The target is a bacterial IrrE N-terminal-like domain-containing protein.

Target sequence: MFHPWRALRTLTHVVVVWARPHPTAPAATDGATVIWLDPRMTQAERRCALTHELVHLEHGHRGCQPPAVEHAVRAAAARQLITLEQLADALPWSMSLDELADELWVTPLVLTDRLAGLTRTEREHLAALATEHSA

Starting minibinder: QNKNRPATFEEAQQFSKEILEVIFSTRKFVKESDHSEEDKKKFNKTLALLLKELILSEKVIEFEKVLEESKKFKKLVQ

Computed backbone of the complex, before any changes:
Amino acid sequence: MFHPWRALRTLTHVVVVWARPHPTAPAATDGATVIWLDPRMTQAERRCALTHELVHLEHGHRGCQPPAVEHAVRAAAARQLITLEQLADALPWSMSLDELADELWVTPLVLTDRLAGLTRTEREHLAALATEHSA
Amino acid sequence: QNKNRPATFEEAQQFSKEILEVIFSTRKFVKESDHSEEDKKKFNKTLALLLKELILSEKVIEFEKVLEESKKFKKLVQ
């Protein structure tokens, strides 16, 4: 399971500030040394938000990014947070998006980001793996 | 034909969400049906094939075909 706090430890020049950075955004980064995280977020929200900001840092994104870049960051974060194997193991037993997101320890938004990025090959693997338990 | 595929990130998100909602609703429909557990096992085998087709859907027309099959399946389970 991916642990963004372990990834953060390798970035000794980066600090987390526990404060909401904007009225409309619970997390942000300056692209260099600071990540802001709203302390009111749940643990799953923190895990997802931190991962998202770490992707921005990895690419040196400073300031607001265009929608296409933000979508790419969301897709990259979702792939780190949810492997295809984890999705295949959880999907057969889940009864709702919220239940599946909880099982994967992500927000529903991150789950839908992961699904939006599924390739044809990944869909084929998912379909085969997810239906094995019913045979 | 080409316009049957989700074109934007938001369209792909919504498409994938709709696929999962059909998977979950159909699975729940069988679970909550008034049938024996043995009969539910038989329904679940057919359900697995429908779920595979839903997961493999990349175009709206493919999804619409499987959605019709899911509706027919729900009628049979009733």

None of these binders was made or assayed; all structures and binding effects are computed predictions.

## Design 1: K52→L

K52, on the binder's second helix, only grazed target A127 and T131. Set against the starting template, the K52→L variant was predicted to be a far weaker binder. It could not be placed reliably on the target, a loss that the lysine's slight contacts did not explain.

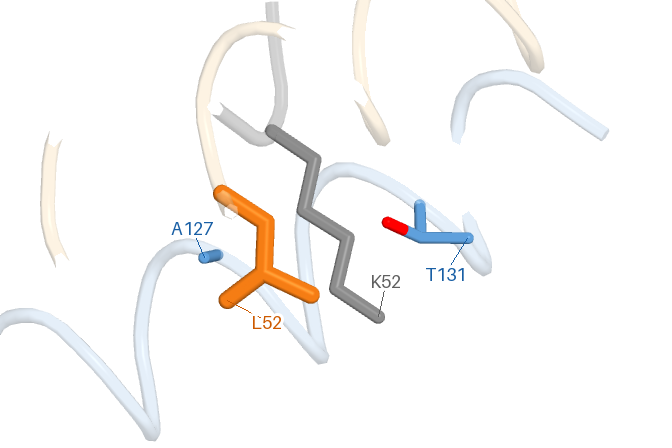
K52→L beside target A127 and T131, with the old side chain gray, the new one orange and target residues blue. These views use one predicted model apiece and draw its polar contacts as dashes; some don't hold up in repeat predictions, and the text doesn't count them.

## Design 2: A12→W

A12, on the binder's first helix, rested against target A116. Introducing A12→W improved predicted binding, and this design became the template. The tryptophan kept A116 and also reached target R123. Its broad ring probably covered more surface, outweighing hydrogen bonds lost elsewhere.

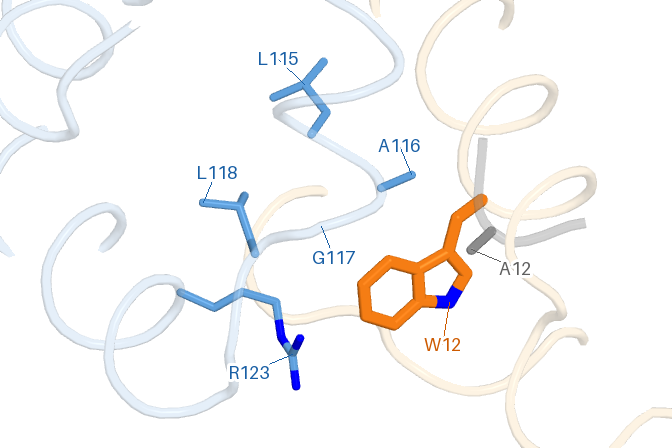
A12→W near target L115, A116 and R123.

## Design 3: F24→H, R27→V, I55→Y

Binder F24 lay against target residues S94 to L97 and L100, R27 hydrogen-bonded to the target backbone at L91, P92 and S94, and I55 met target R123, L126 and A127. The three mutations made the binder much less sticky in the model, leaving no dependable bound structure. Histidine is more polar than phenylalanine, valine lacks side-chain hydrogen bonds, and tyrosine adds bulk, so any could have contributed.

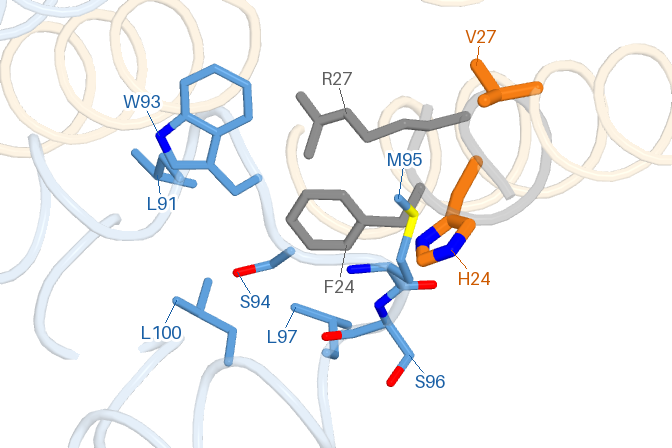
F24→H and R27→V, overlaid on the template's pose, near target L91, M95 and L97.

## Design 4: A48→K

The binder was changed by A48→K, at a second-helix position that just brushed target S134. No net effect on predicted binding followed, and the template stayed. The lysine reached target T131 and hydrogen-bonded to the S134 backbone, but binder R27 lost its bond to target P92, perhaps offsetting the gain.

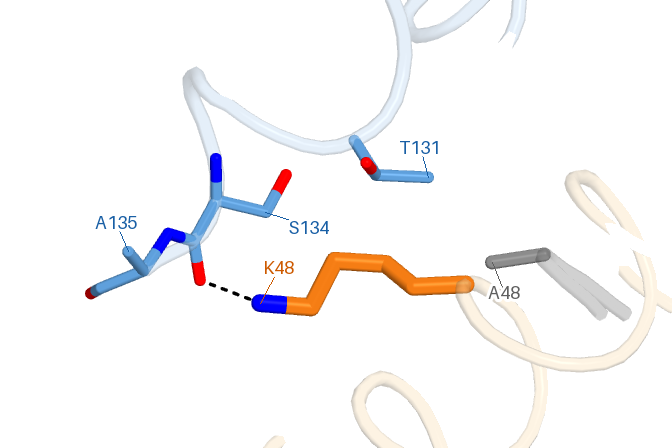
A48→K beside target T131 and S134.

## Design 5: E10→S, R27→F, L56→W

Binder E10 hydrogen-bonded to target H71, R27 held the backbone around target P92, and L56 touched target E124 and A127. In the triple mutant, predicted binding was sharply diminished, with no credible placement. Phenylalanine cannot donate arginine's hydrogen bonds, a plausible cause, though the other mutations may have mattered too.

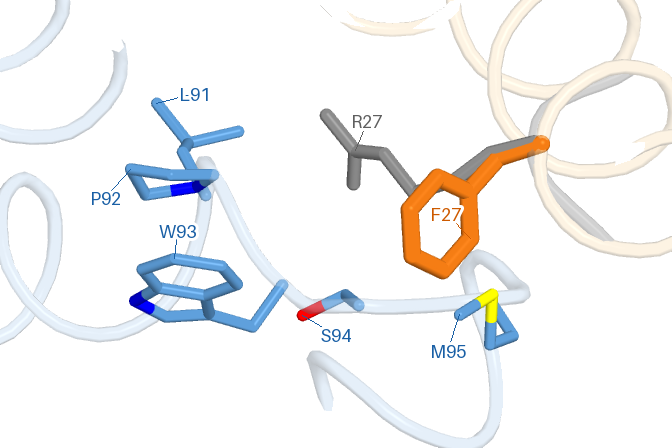
R27→F, overlaid on the template's pose, near target L91 to M95.

## Design 6: Q13→V, E21→I, R27→Y

Binder Q13 hydrogen-bonded to target R74, T112 and D113, E21 leaned on target L97, and R27 engaged the target loop around P92. The combination was computed to be strongly unfavorable. No reliable complex emerged, possibly because two sets of polar contacts were disturbed at once.

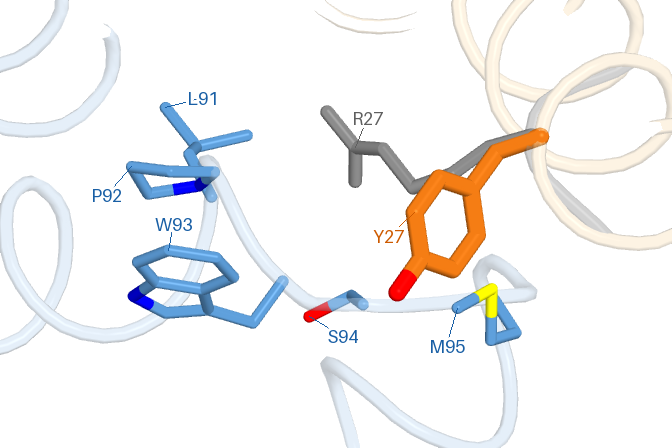
R27→Y, overlaid on the template's pose, near target L91 to M95.

## Design 7: F9→H, E21→D, R27→K

Binder F9 sat against target H71, D113 and A116, E21 against target L97, and R27 along the target loop. Compared with the template, this variant was predicted to be a far weaker binder. H9 and D21 scarcely reached the target, while K27 kept backbone bonds to target P92 and S94 but not L91. Even these fairly conservative swaps thinned the contacts, and their costs may have added up.

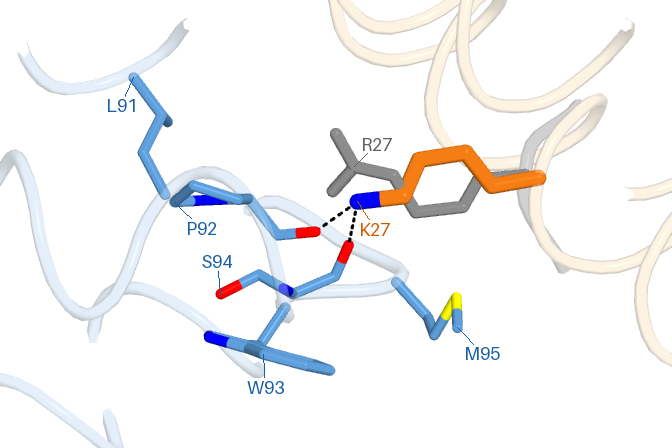
R27→K near target L91, P92 and S94.

## Design 8: S16→Y, D39→E, L56→E

Binder S16 touched target L115, L56 touched target E124 and A127, and D39 had no lasting contact. Introducing all three mutations improved predicted binding and gave the next template. Y16 lay on target L115, E56 kept A127, and E39 stayed off the interface. The larger ring, or an acid in the neighborhood of target R123, may have helped, but neither was tried alone.

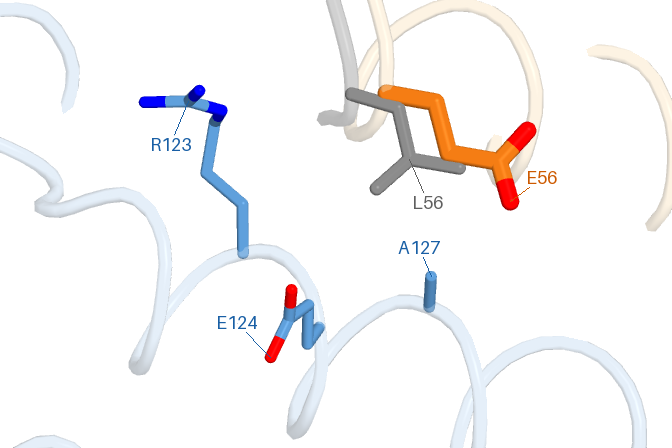
L56→E near target R123, E124 and A127.

## Design 9: Q13→S

Binder Q13 now contacted target T112 and A116 and hydrogen-bonded to D113. Q13→S left the modelled binder much less sticky. The serine bonded to target T112 instead, and neighboring binder W12 lost its contact with target R123. In this template, the shorter side chain may have seated the helix in a way that suited the tryptophan poorly.

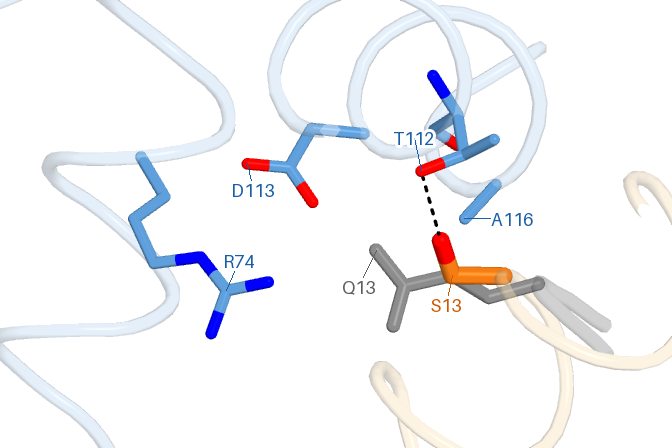
Q13→S near target T112, D113 and A116.

## Design 10: W12→A, Q13→R, E69→I

Binder W12 covered target A116 and R123 and bonded to the L115 backbone, Q13 bonded to target D113, and third-helix E69 lacked a steady partner. When all three changed, a large predicted impairment followed. A12 retained only target A116. R13 formed a salt bridge with target D113 but came close to R74, so charge repulsion may have compounded the loss of the ring.

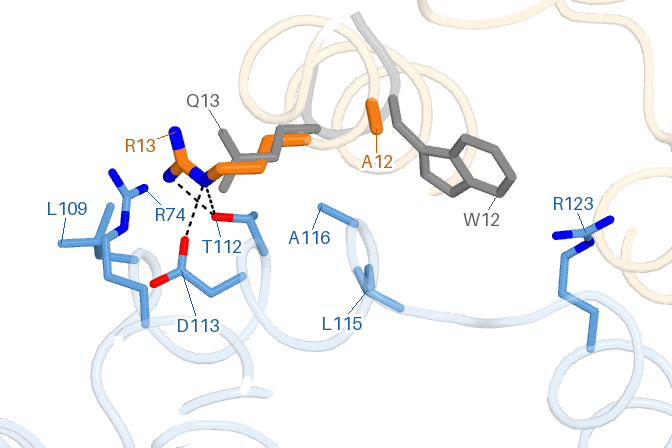
Q13→R and W12→A near target R74, D113 and A116.

## Design 11: E21→L, F24→Y, K31→Q

Binder E21 skimmed target L97, F24 nestled among target L91, S94 to L97 and L100, and K31 touched target M95. Predicted binding of the mutant was greatly diminished, and its position was uncertain. Tyrosine's hydroxyl may have fitted poorly among the leucines, although that change was not isolated.

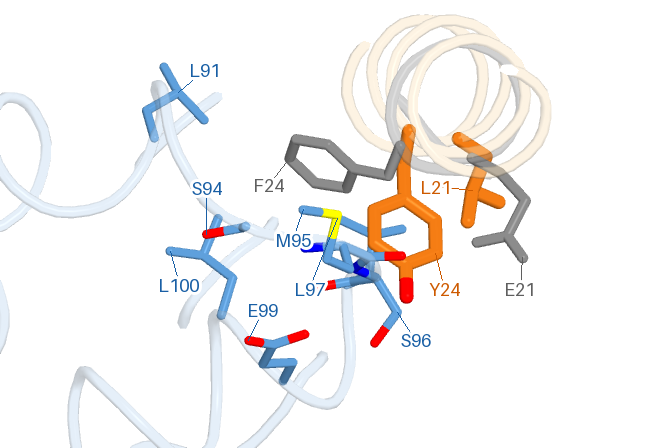
F24→Y and E21→L, overlaid on the template's pose, near target L91, L97 and L100.

## Design 12: K17→R, L51→V, E58→K

Binder K17 touched target L97, L51 touched target L91, and loop residue E58 formed a salt bridge with target R123. These mutations were predicted to be highly unfavorable. R17 kept its contact, but the shorter V51 lost L91 and K58 found no stable partner. Reduced packing and the broken charge pair were both likely costs.

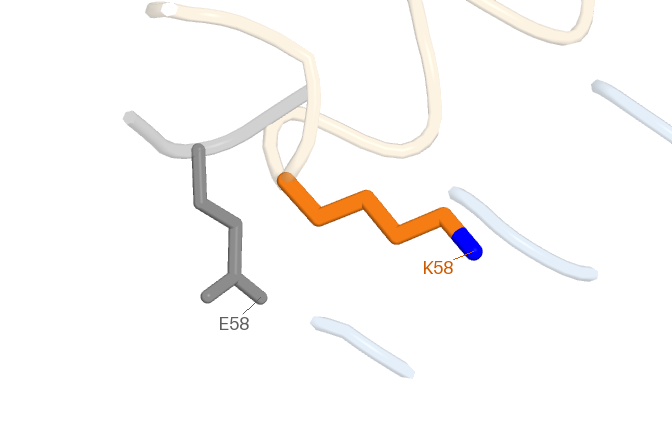
E58→K, with the template overlaid on the new pose and no target residue close enough to draw.

## Design 13: Q13→W, K41→L, L51→I

Binder Q13 bonded to target D113, L51 met target L91, and K41 made no persistent contact. Against the template, the variant was a much weaker predicted binder. W13 rested on target T112 and A116 without the hydrogen bond, I51 hardly reached L91, and L41 remained unengaged. Binder Y16 also lost target L115, suggesting a poorer overall fit.

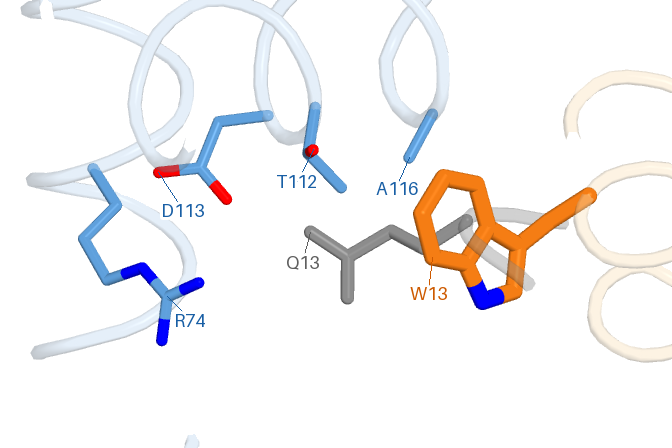
Q13→W near target T112, D113 and A116.

## Design 14: Y16→K, K17→E, E56→L

Binder Y16, K17 and E56 contacted target L115, L97 and A127, respectively. Introducing these mutations brought a steep decline in predicted binding. E17 and L56 kept those partners, but K16 only grazed target L115 and L118, and binder Q13 lost its bond to target D113. Lysine was perhaps a poor substitute for a ring on this nonpolar patch.

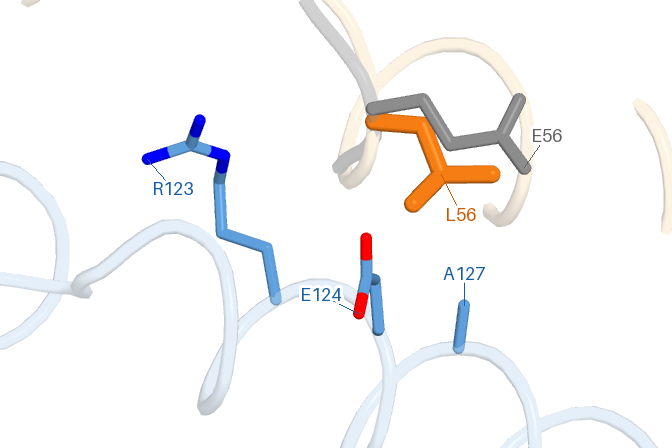
E56→L near target R123, E124 and A127.

## Design 15: L20→I, A48→L, I55→L

Binder L20 touched target L91 and L97, A48 brushed target A130 and S134, and I55 fitted against target R123, L126 and A127. The mutations rendered the binder far less sticky in the prediction, with no trustworthy pose. All three positions stayed hydrophobic, so side-chain shape or size probably mattered.

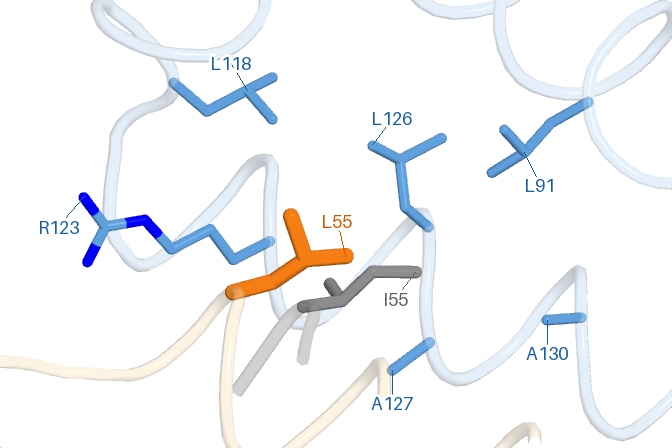
I55→L near target R123, L126 and A127.

## Design 16: K28→R

The binder was changed by K28→R, where the lysine lay against target M95. Severe impairment of predicted binding followed. The arginine kept M95 and added a bond to its backbone, which did not explain the drop. The cost may have arisen elsewhere: binder W12 lost target R123, and binder R5 approached that like charge.

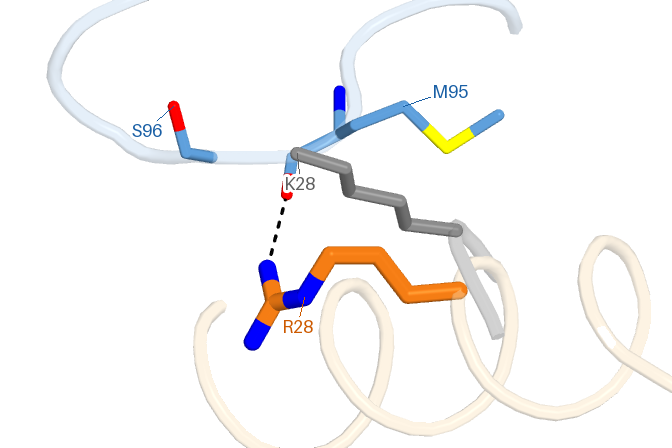
K28→R beside target M95 and S96.

## Design 17: W12→A, Q13→S, D34→N

Binder W12 engaged target L115, A116 and R123, Q13 bonded to target D113, and loop residue D34 had no regular contact. The combination was predicted to be favorable and became the template. A12 touched target A116, and N34 stayed clear. S13 hydrogen-bonded to target T112 and D113, including the D113 backbone, while binder F9 gained target R74, A75 and D113.

Q13→S alone had fared badly beside W12. Removing the bulky neighbor may have let the serine settle closer, although a contribution from D34→N could not be excluded.

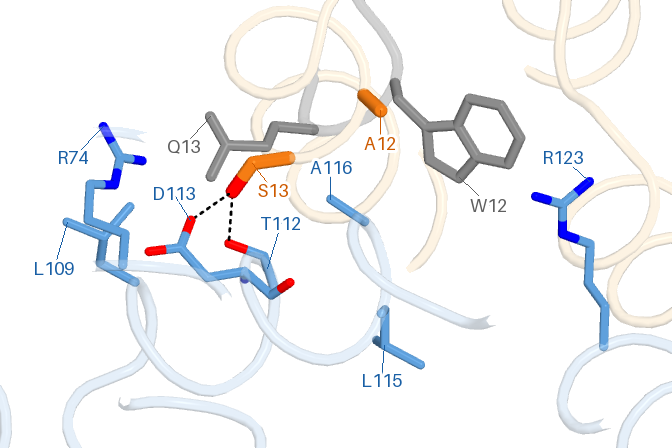
Q13→S and W12→A near target R74, T112, D113 and A116.

## What the predictions favored

Design 17 was the best overall, with far better predicted binding than the start. It carried Q13→S, S16→Y, D34→N, D39→E and L56→E.

Final sequence: QNKNRPATFEEASQFYKEILEVIFSTRKFVKESNHSEEEKKKFNKTLALLLKELIESEKVIEFEKVLEESKKFKKLVQ

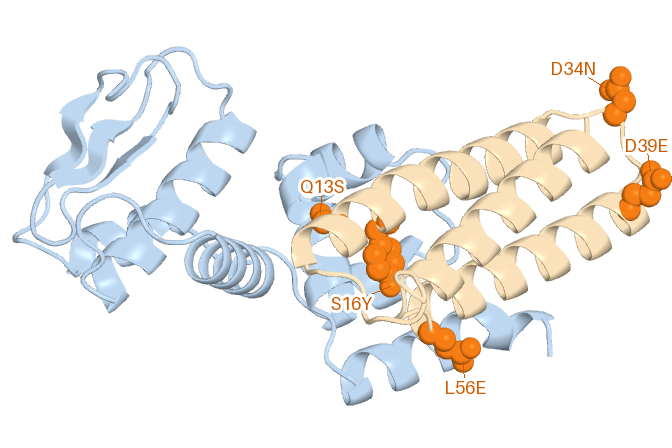
The final complex, with the target pale blue, the binder pale orange and side chains that differ from the start as orange spheres.

The binder's first helix carried most of the interface. The predictions favored designs with aromatic F9 near target H71 and A116, Y16 on target L115, and a neutral hydrogen-bonding residue at 13 facing target T112 and D113. Positions 12 and 13 appeared best chosen together, as tryptophan with glutamine or, in the best design, alanine with serine. Farther along, the favored designs kept nonpolar L20 and F24 against target L97, and R27 bonded to the target backbone at L91, P92 and S94.

On and just beyond the second helix, they kept hydrophobic L51 and I55 against target L91 and L126, and acidic E58 paired with target R123.

The predictions argued against replacing F24 or R27, reversing the charge at 58, enlarging 13, or reshaping the aliphatic contacts, though that evidence came from combined mutations. They also favored keeping lysine at binder positions 28 and 52, where K28→R and K52→L were each very costly alone.